User: The target is the bacterial flagellar basal-body rod protein FlgC.

Target sequence: MDLDRALTISAAGMRAQSARLRVVAENIANRESTGTTPGAEAYRRKTVTFGNRLDRALGTETVRVSRVGRDRSEMPTRFDPSHPAADANGYVSLPNVDSMVETMDMREAQRSYNANLAVLDITRGMLSRAIESLR

Starting minibinder: GKEEKLKKFKKEAMKIIREIIKIIDEIQEVLSNADKVSDDEADRKLHKKVLELKAAVKELEEAIKNN

Modelled complex:
């Protein structure tokens, strides 16, 4: 077992899940972000796609965010003809962000981040005990 | 003598292991501060620390192999 490989995989996993958490936070922050001109589309939910990549300098595969995209699902609308982004029919485009979906994504990303952090903490503890045994 | 070589190895191994622990702590610092810098900067900082980690682990492996 390569010590550096295990730590590299875990650190990369933490970085990937941290990036996912940021995307979720952005979606939550923009869940009510409408356009400012007539008929303008509201904020469209961001999505994250993960992939494995061989890091030739490190000689191992790690998980990373391969793409940050946009959710192509239908945008909800609301009748509000006085709104600056209302179309000719009085309808305003609304973000396709569902707070329940974002909360579930956040919990999953936090769980995965914490699992990878635990690997780093356990390894650090093992190394500290190895120092004590060498004394 | 043999006792002196063992003491020298233990001192060298402890030094390298302390370096590895320090790098692990620095990786955790980079990750905890990732939201305070650009994504490109966070990725670059992490990659640099992981390369330092790999070098330190290789140094430890070589020290063990030679003793």
């Amino acid at each position: 077992m390569d010590l550096d490989r295990a730590l590299t995989i875990s650190a990369a996993g933490m970085r990937a899940q941290s990036a996912r958490l940021r995307v979720v936070a952005e979606n939550i922050a923009n869940r009510e972000s409408t356009g400012t001109t007539p008929g303008a589309e509201a904020y469209r939910r961001k999505t994250v796609t993960f992939g494995n990549r061989l890091d030739r300098a490190l000689g191992t595969e790690t998980v990373r965010v391969s793409r940050v995209g946009r959710d192509r699902s239908e945008m909800p609308t609301r009748f509000d003809p006085s709104h600056p982004a209302a179309d000719a029919n009085g309808y305003v485009s609304l973000p396709n962000v569902d707070s329940m979906v974002e909360t579930m994504d956040m919990r999953e990303a936090q769980r995965s981040y914490n699992a990878n952090l635990a690997v780093l903490d356990i390894t650090r503890g093992m190394l500290s005990r190895a120092i004590e045994s060498l004394r | 003598g043999k006792e002196e070589k063992l003491k020298k190895f233990k001192k060298e191994a402890m030094k390298i292991i302390r370096e590895i622990i320090k790098i692990i702590d620095e990786i955790q610092e980079v990750l905890s501060n990732a939201d305070k810098v650009s994504d490109d900067e966070a990725d670059r900082k992490l990659h640099k620390k992981v390369l330092e980690l790999k070098a330190a682990v290789k140094e430890l492996e070589e020290a063990i192999k030679n003793n």

Reply: All structures and outcomes here come from computation, not from experiment.

User: Consider I21L, in the binder's first helix, where I21 rests against target R124 and L127. Does it raise, lower, or preserve binding?

Reply: It raises predicted binding, and the variant becomes the incumbent, the best design so far. L21 meets the same two residues, while binder Q28 loses a hydrogen bond to target D121. Leucine branches farther from the backbone than isoleucine, but the contacts don't explain the gain.

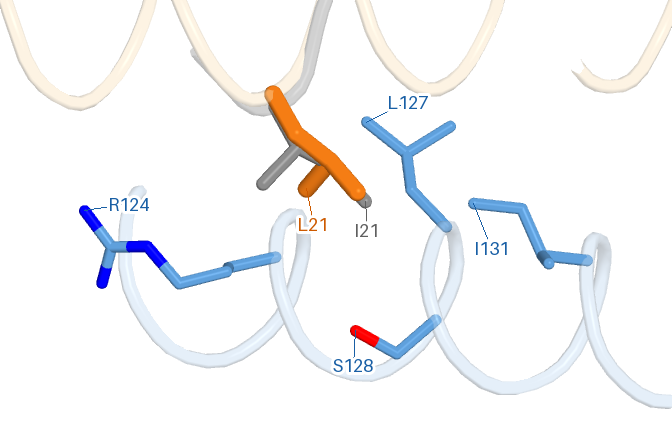
I21L beside target R124, L127, S128 and I131, with the old side chain gray, the new one orange and target residues blue. Each close-up shows one of several predicted models, with close polar atoms joined by dashes; the text counts only contacts that most of the models share.

User: Binder loop residue D39 forms salt bridges with target R15 and R22 and a backbone hydrogen bond to R15. L51, in the binder's second helix, touches target A57 and L58. Would you keep D39W+L51F or drop it?

Reply: Drop it; predicted binding suffers badly. No reliable bound arrangement emerges. Removing a negative charge beside two arginines could be responsible, as could the added bulk, but this round cannot separate the substitutions.

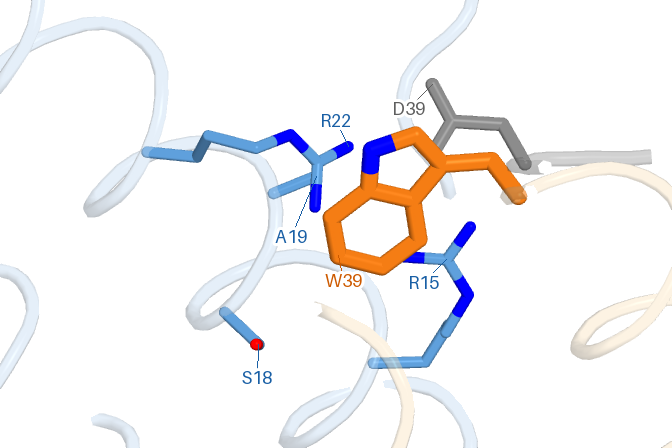
D39W laid onto the earlier pose, near target R15, S18, A19 and R22.

User: Q28, in the binder's first helix, contacts target L120 and hydrogen-bonds to R124. How does Q28G stack up against the incumbent?

Reply: Far behind it in predicted binding, with no dependable placement on the target. Glycine removes the side chain and tends to loosen helices, and either effect could matter.

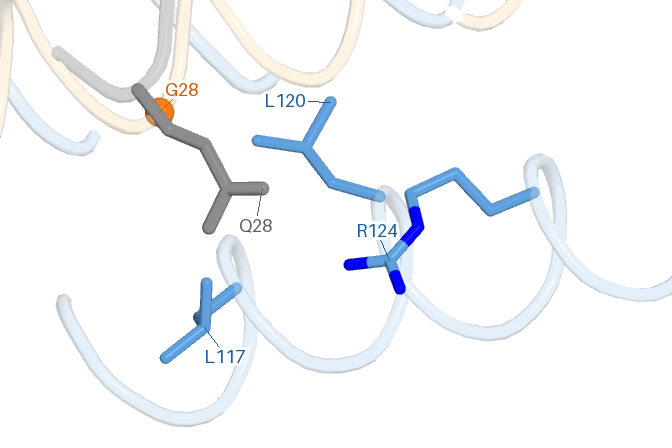
Q28G with target L117, L120 and R124.

User: The binder's M14, also in the first helix, lies against target L134 and R135. Real talk, is M14Q bad news for binding?

Reply: Yes, modelled binding suffers. Q14 still touches L134 and hydrogen-bonds to the backbone of target I131, but the R135 contact disappears. A polar amide probably suits this largely greasy patch less well than methionine.

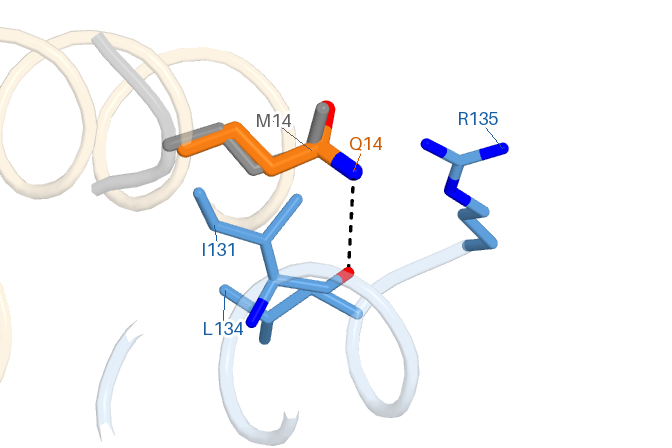
M14Q with target I131, L134 and R135.

User: Binder I20, in the first helix, touches target L127, and binder L46, in the second, touches target A11 and R15. Suppose someone swaps in I20W+L46S. Is that an upgrade?

Reply: No, a steep predicted downgrade, and the binder's position becomes uncertain. Tryptophan may crowd L127, and serine may leave a gap where leucine sits. Neither can be blamed individually.

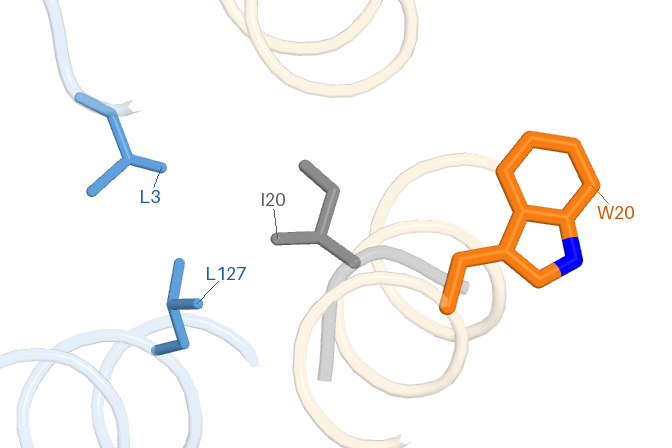
I20W superimposed on the earlier pose, with target L3 and L127.

User: R18, in the binder's first helix, leans on target I131. E61, in its second, sits near the like charges of target D2 and D4. Does R18N+E61K weaken or strengthen the grip?

Reply: It strengthens the predicted grip, and both substitutions join I21L in the incumbent. N18 only grazes I131, while K61 forms a salt bridge with D2. Turning repulsion into attraction is a plausible reason, though R18N may also contribute.

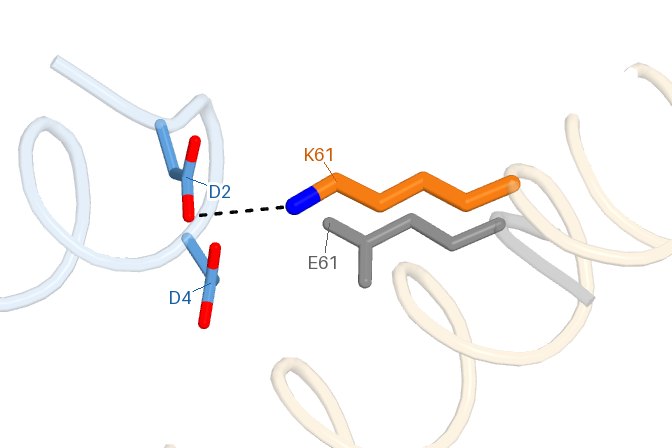
E61K with target D2 and D4.

User: Consider D39L, replacing the binder loop aspartate that pairs with target R15 and R22. Does it raise, lower, or preserve binding?

Reply: It lowers computed binding sharply, leaving no trustworthy pose. Leucine is roughly aspartate's shape but uncharged, which suggests that losing the acid beside those arginines is costly even without much extra bulk.

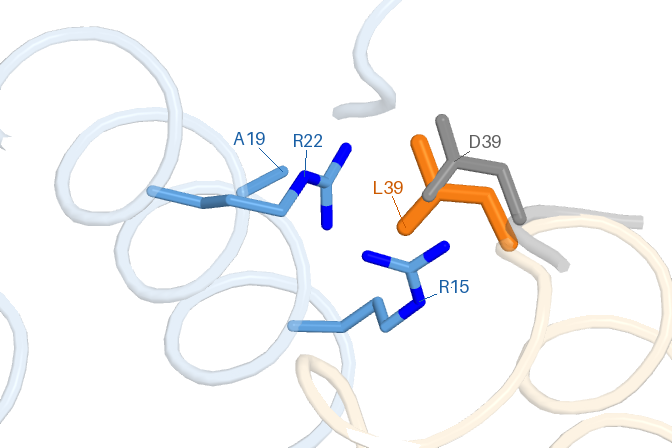
D39L placed on the earlier pose, near target R15, A19 and R22.

User: Binder L21 sits against target R124 and L127. Would you keep the reversal, L21I, or drop it?

Reply: Either way; predicted binding hardly shifts, so the incumbent retains L21. I21 has the same partners. Binder I24 and D25 gain packing against R124, and binder Q28 moves its hydrogen bond from R124 to target D121. Both isomers seem to fit, and leucine's earlier advantage doesn't show in this background.

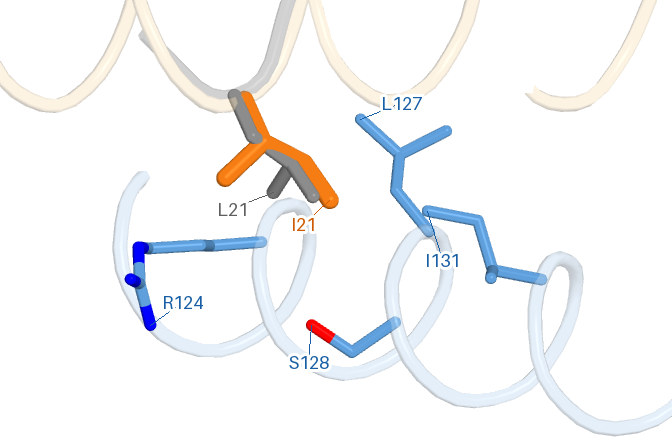
L21I with target R124, L127, S128 and I131.

User: L31, in the binder's first helix, nestles against target A11, M14 and R15. Binder loop residue D35 forms a salt bridge with target R22. How does L31I+D35W stack up against the incumbent?

Reply: Far behind it, by prediction, and no convincing complex forms. Isoleucine's branching might fit poorly, or tryptophan might hurt by replacing a charge pair with a bulky ring. Their effects cannot be untangled here.

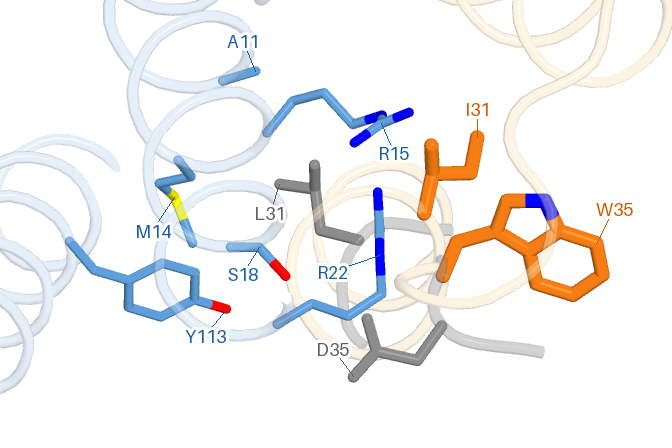
L31I+D35W overlaid on the earlier pose, with target residues including A11, M14, R15 and R22.

User: S32, in the binder's first helix, has no lasting contact with the target. Real talk, is S32A bad news?

Reply: No, it's neutral news for predicted binding, and the incumbent keeps S32. Alanine finds no regular partner either, which probably explains why exchanging these small side chains matters so little.

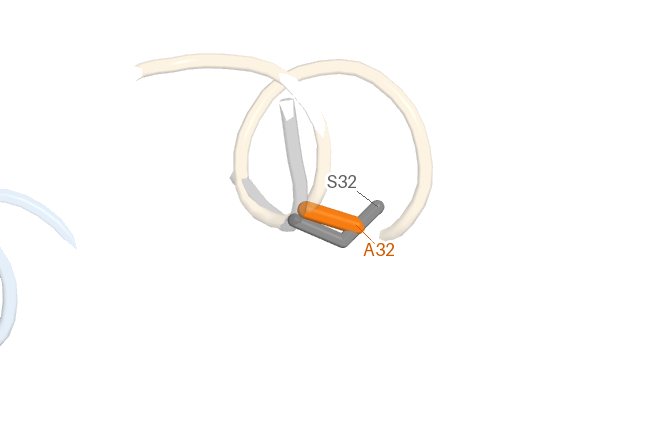
S32A, with no target residue near enough to draw.

User: Suppose someone swaps in D39W alone, replacing the binder's loop partner for target R15 and R22. Is that an upgrade?

Reply: No, a large downgrade in modelled binding. The binder shifts, and W39 lies against target S18, L21 and R22. Binder I27 reaches target L120, binder L31 reaches target L117, and binder D40 pairs with R22. Meanwhile, binder Q28 leaves L120, and L31 leaves target A11 and R15. The new contacts apparently cannot repay the lost salt bridges and packing, consistent with D39L.

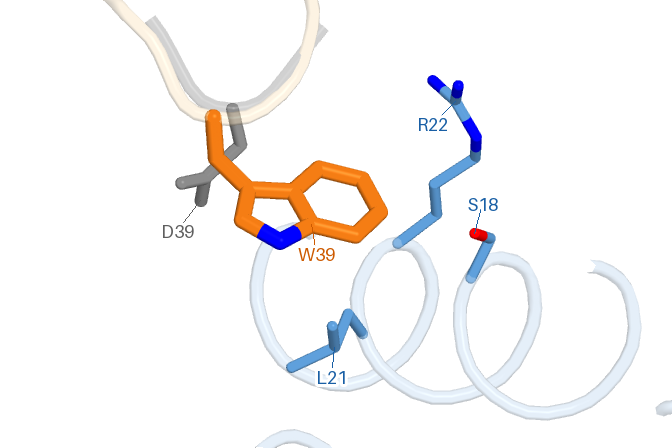
D39W with target S18, L21 and R22, the old binder laid onto the new pose.

User: In the binder's first helix, K10 rests on target L134 and A13 just brushes it. Does K10E+A13L weaken or strengthen the grip?

Reply: It weakens the expected grip. Both E10 and L13 sit against L134, so the contacts offer no clear explanation, and the cost could come from either substitution.

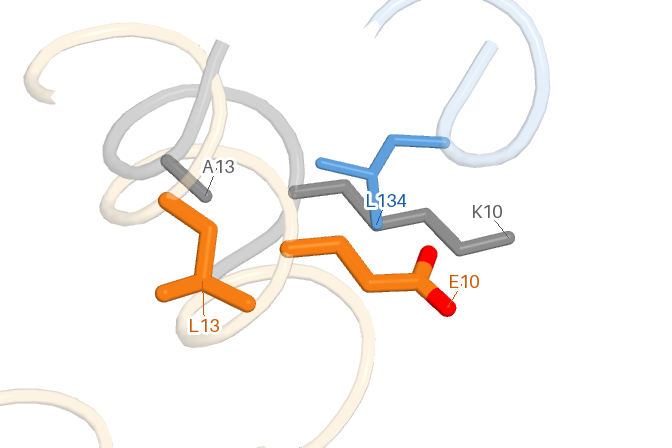
K10E+A13L with target L134.

User: Consider L53K, in the binder's second helix, where L53 contacts target D4 and L7. Does it raise, lower, or preserve binding?

Reply: It greatly lowers predicted binding, and the binder has no well-defined placement. Although D4 offers an opposite charge, lysine probably pays heavily for bringing its charged tip into the nonpolar packing around L7.

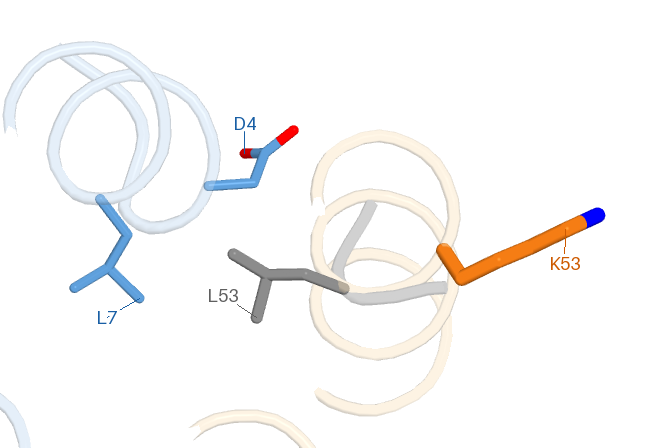
L53K set onto the earlier pose, with target D4 and L7.

User: Binder I20 touches target L127, and D43, in the binder's second helix, forms salt bridges with target R15 and R64. Would you keep I20V+D43V or drop it?

Reply: Drop it; computed binding suffers severely, with no credible docking. Valine shortens the hydrophobic side chain at position 20 and removes the charge at 43. Either or both could account for the fall.

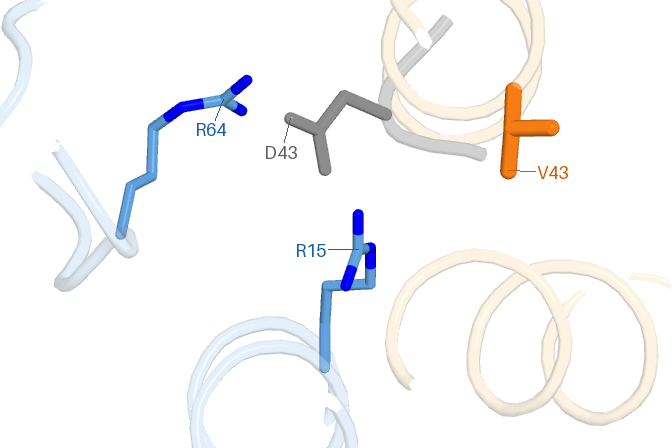
D43V mapped onto the earlier pose, with target R15 and R64.

User: H47, in the binder's second helix, only skims target D55 and A57. How does H47Y stack up against the incumbent?

Reply: Far behind it in predicted binding. The binder adopts a different pose, in which Y47 has no consistent target partner. The larger ring may not fit the original arrangement, though histidine's light contacts don't explain so large a loss.

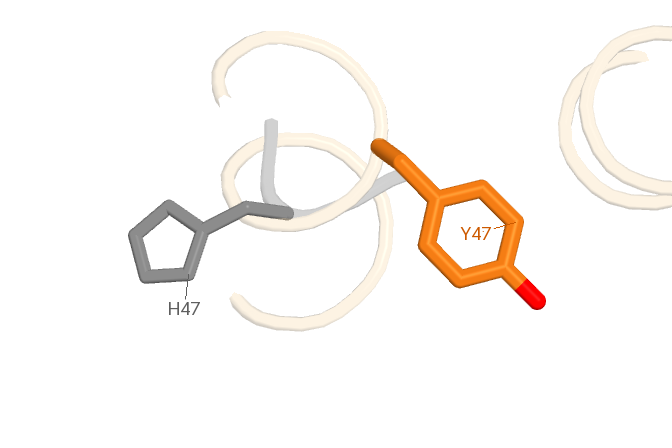
H47Y, with the old binder laid onto the new pose and no target residue close enough to draw.

User: V50, also in the binder's second helix, contacts target T8 and L58. Real talk, is V50L bad news?

Reply: No, good news: predicted binding rises, and V50L enters the incumbent. L50 keeps both partners, perhaps filling the space better while favoring the helix. The binder's loop contacts also change: A34 meets target R15, and D35 and K36 make backbone hydrogen bonds to target R22 and R15, respectively. Binder D39 loses both links to R15, and binder Q28 leaves target L120, so the gain may not be purely local.

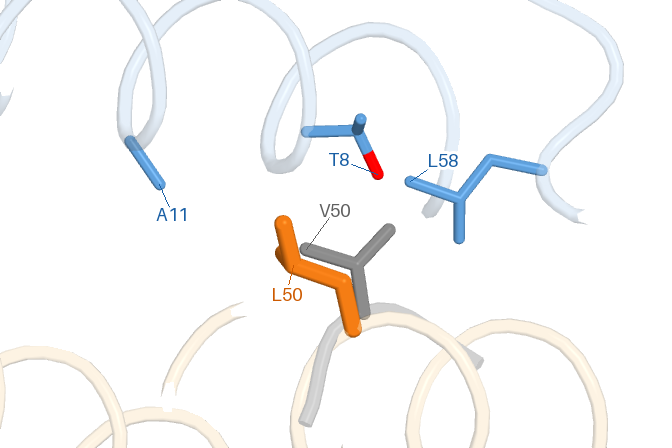
V50L with target T8, A11 and L58.

User: Which design comes out best overall?

Reply: The one carrying R18N+I21L+V50L+E61K. Its predicted binding is far better than the starting design's, and its interface is modelled with confidence.

Final sequence: GKEEKLKKFKKEAMKIINEILKIIDEIQEVLSNADKVSDDEADRKLHKKLLELKAAVKELKEAIKNN

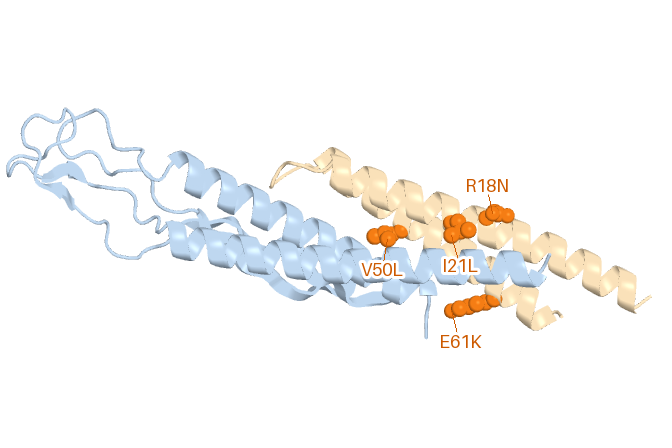
The whole final complex, with the target pale blue, the binder pale orange and side chains that differ from the start as orange spheres.

User: What does this target want from a binder?

Reply: The predictions favor two helices with mostly aliphatic contact faces. On the binder's first helix, M14, I17, I20 and L21 cover the target's L127, I131 and L134 patch, while binder I24 and L31 meet target L7, A11 and M14. Leucine or isoleucine serves at position 21. On the binder's second helix, L46, L50, L51, L53 and V57 lie along the target helix from L3 to R15 and the loop around L58. Leucine is preferred to valine at 50.

Around that core, the predictions favor complementary polar groups: binder D25 and Q28 at target R124, binder D43 at target R15, and binder K61 at target D2, although K61's benefit is seen only together with N18. Binder D39 is worth retaining because both replacements fare badly, even though it lets go of R15 in the final design.

They disfavor polar or charged replacements at binder positions 14 and 53, glycine at 28, tyrosine at 47, and hydrophobic residues in place of the acids facing the target's arginines, a cost isolated only at position 39.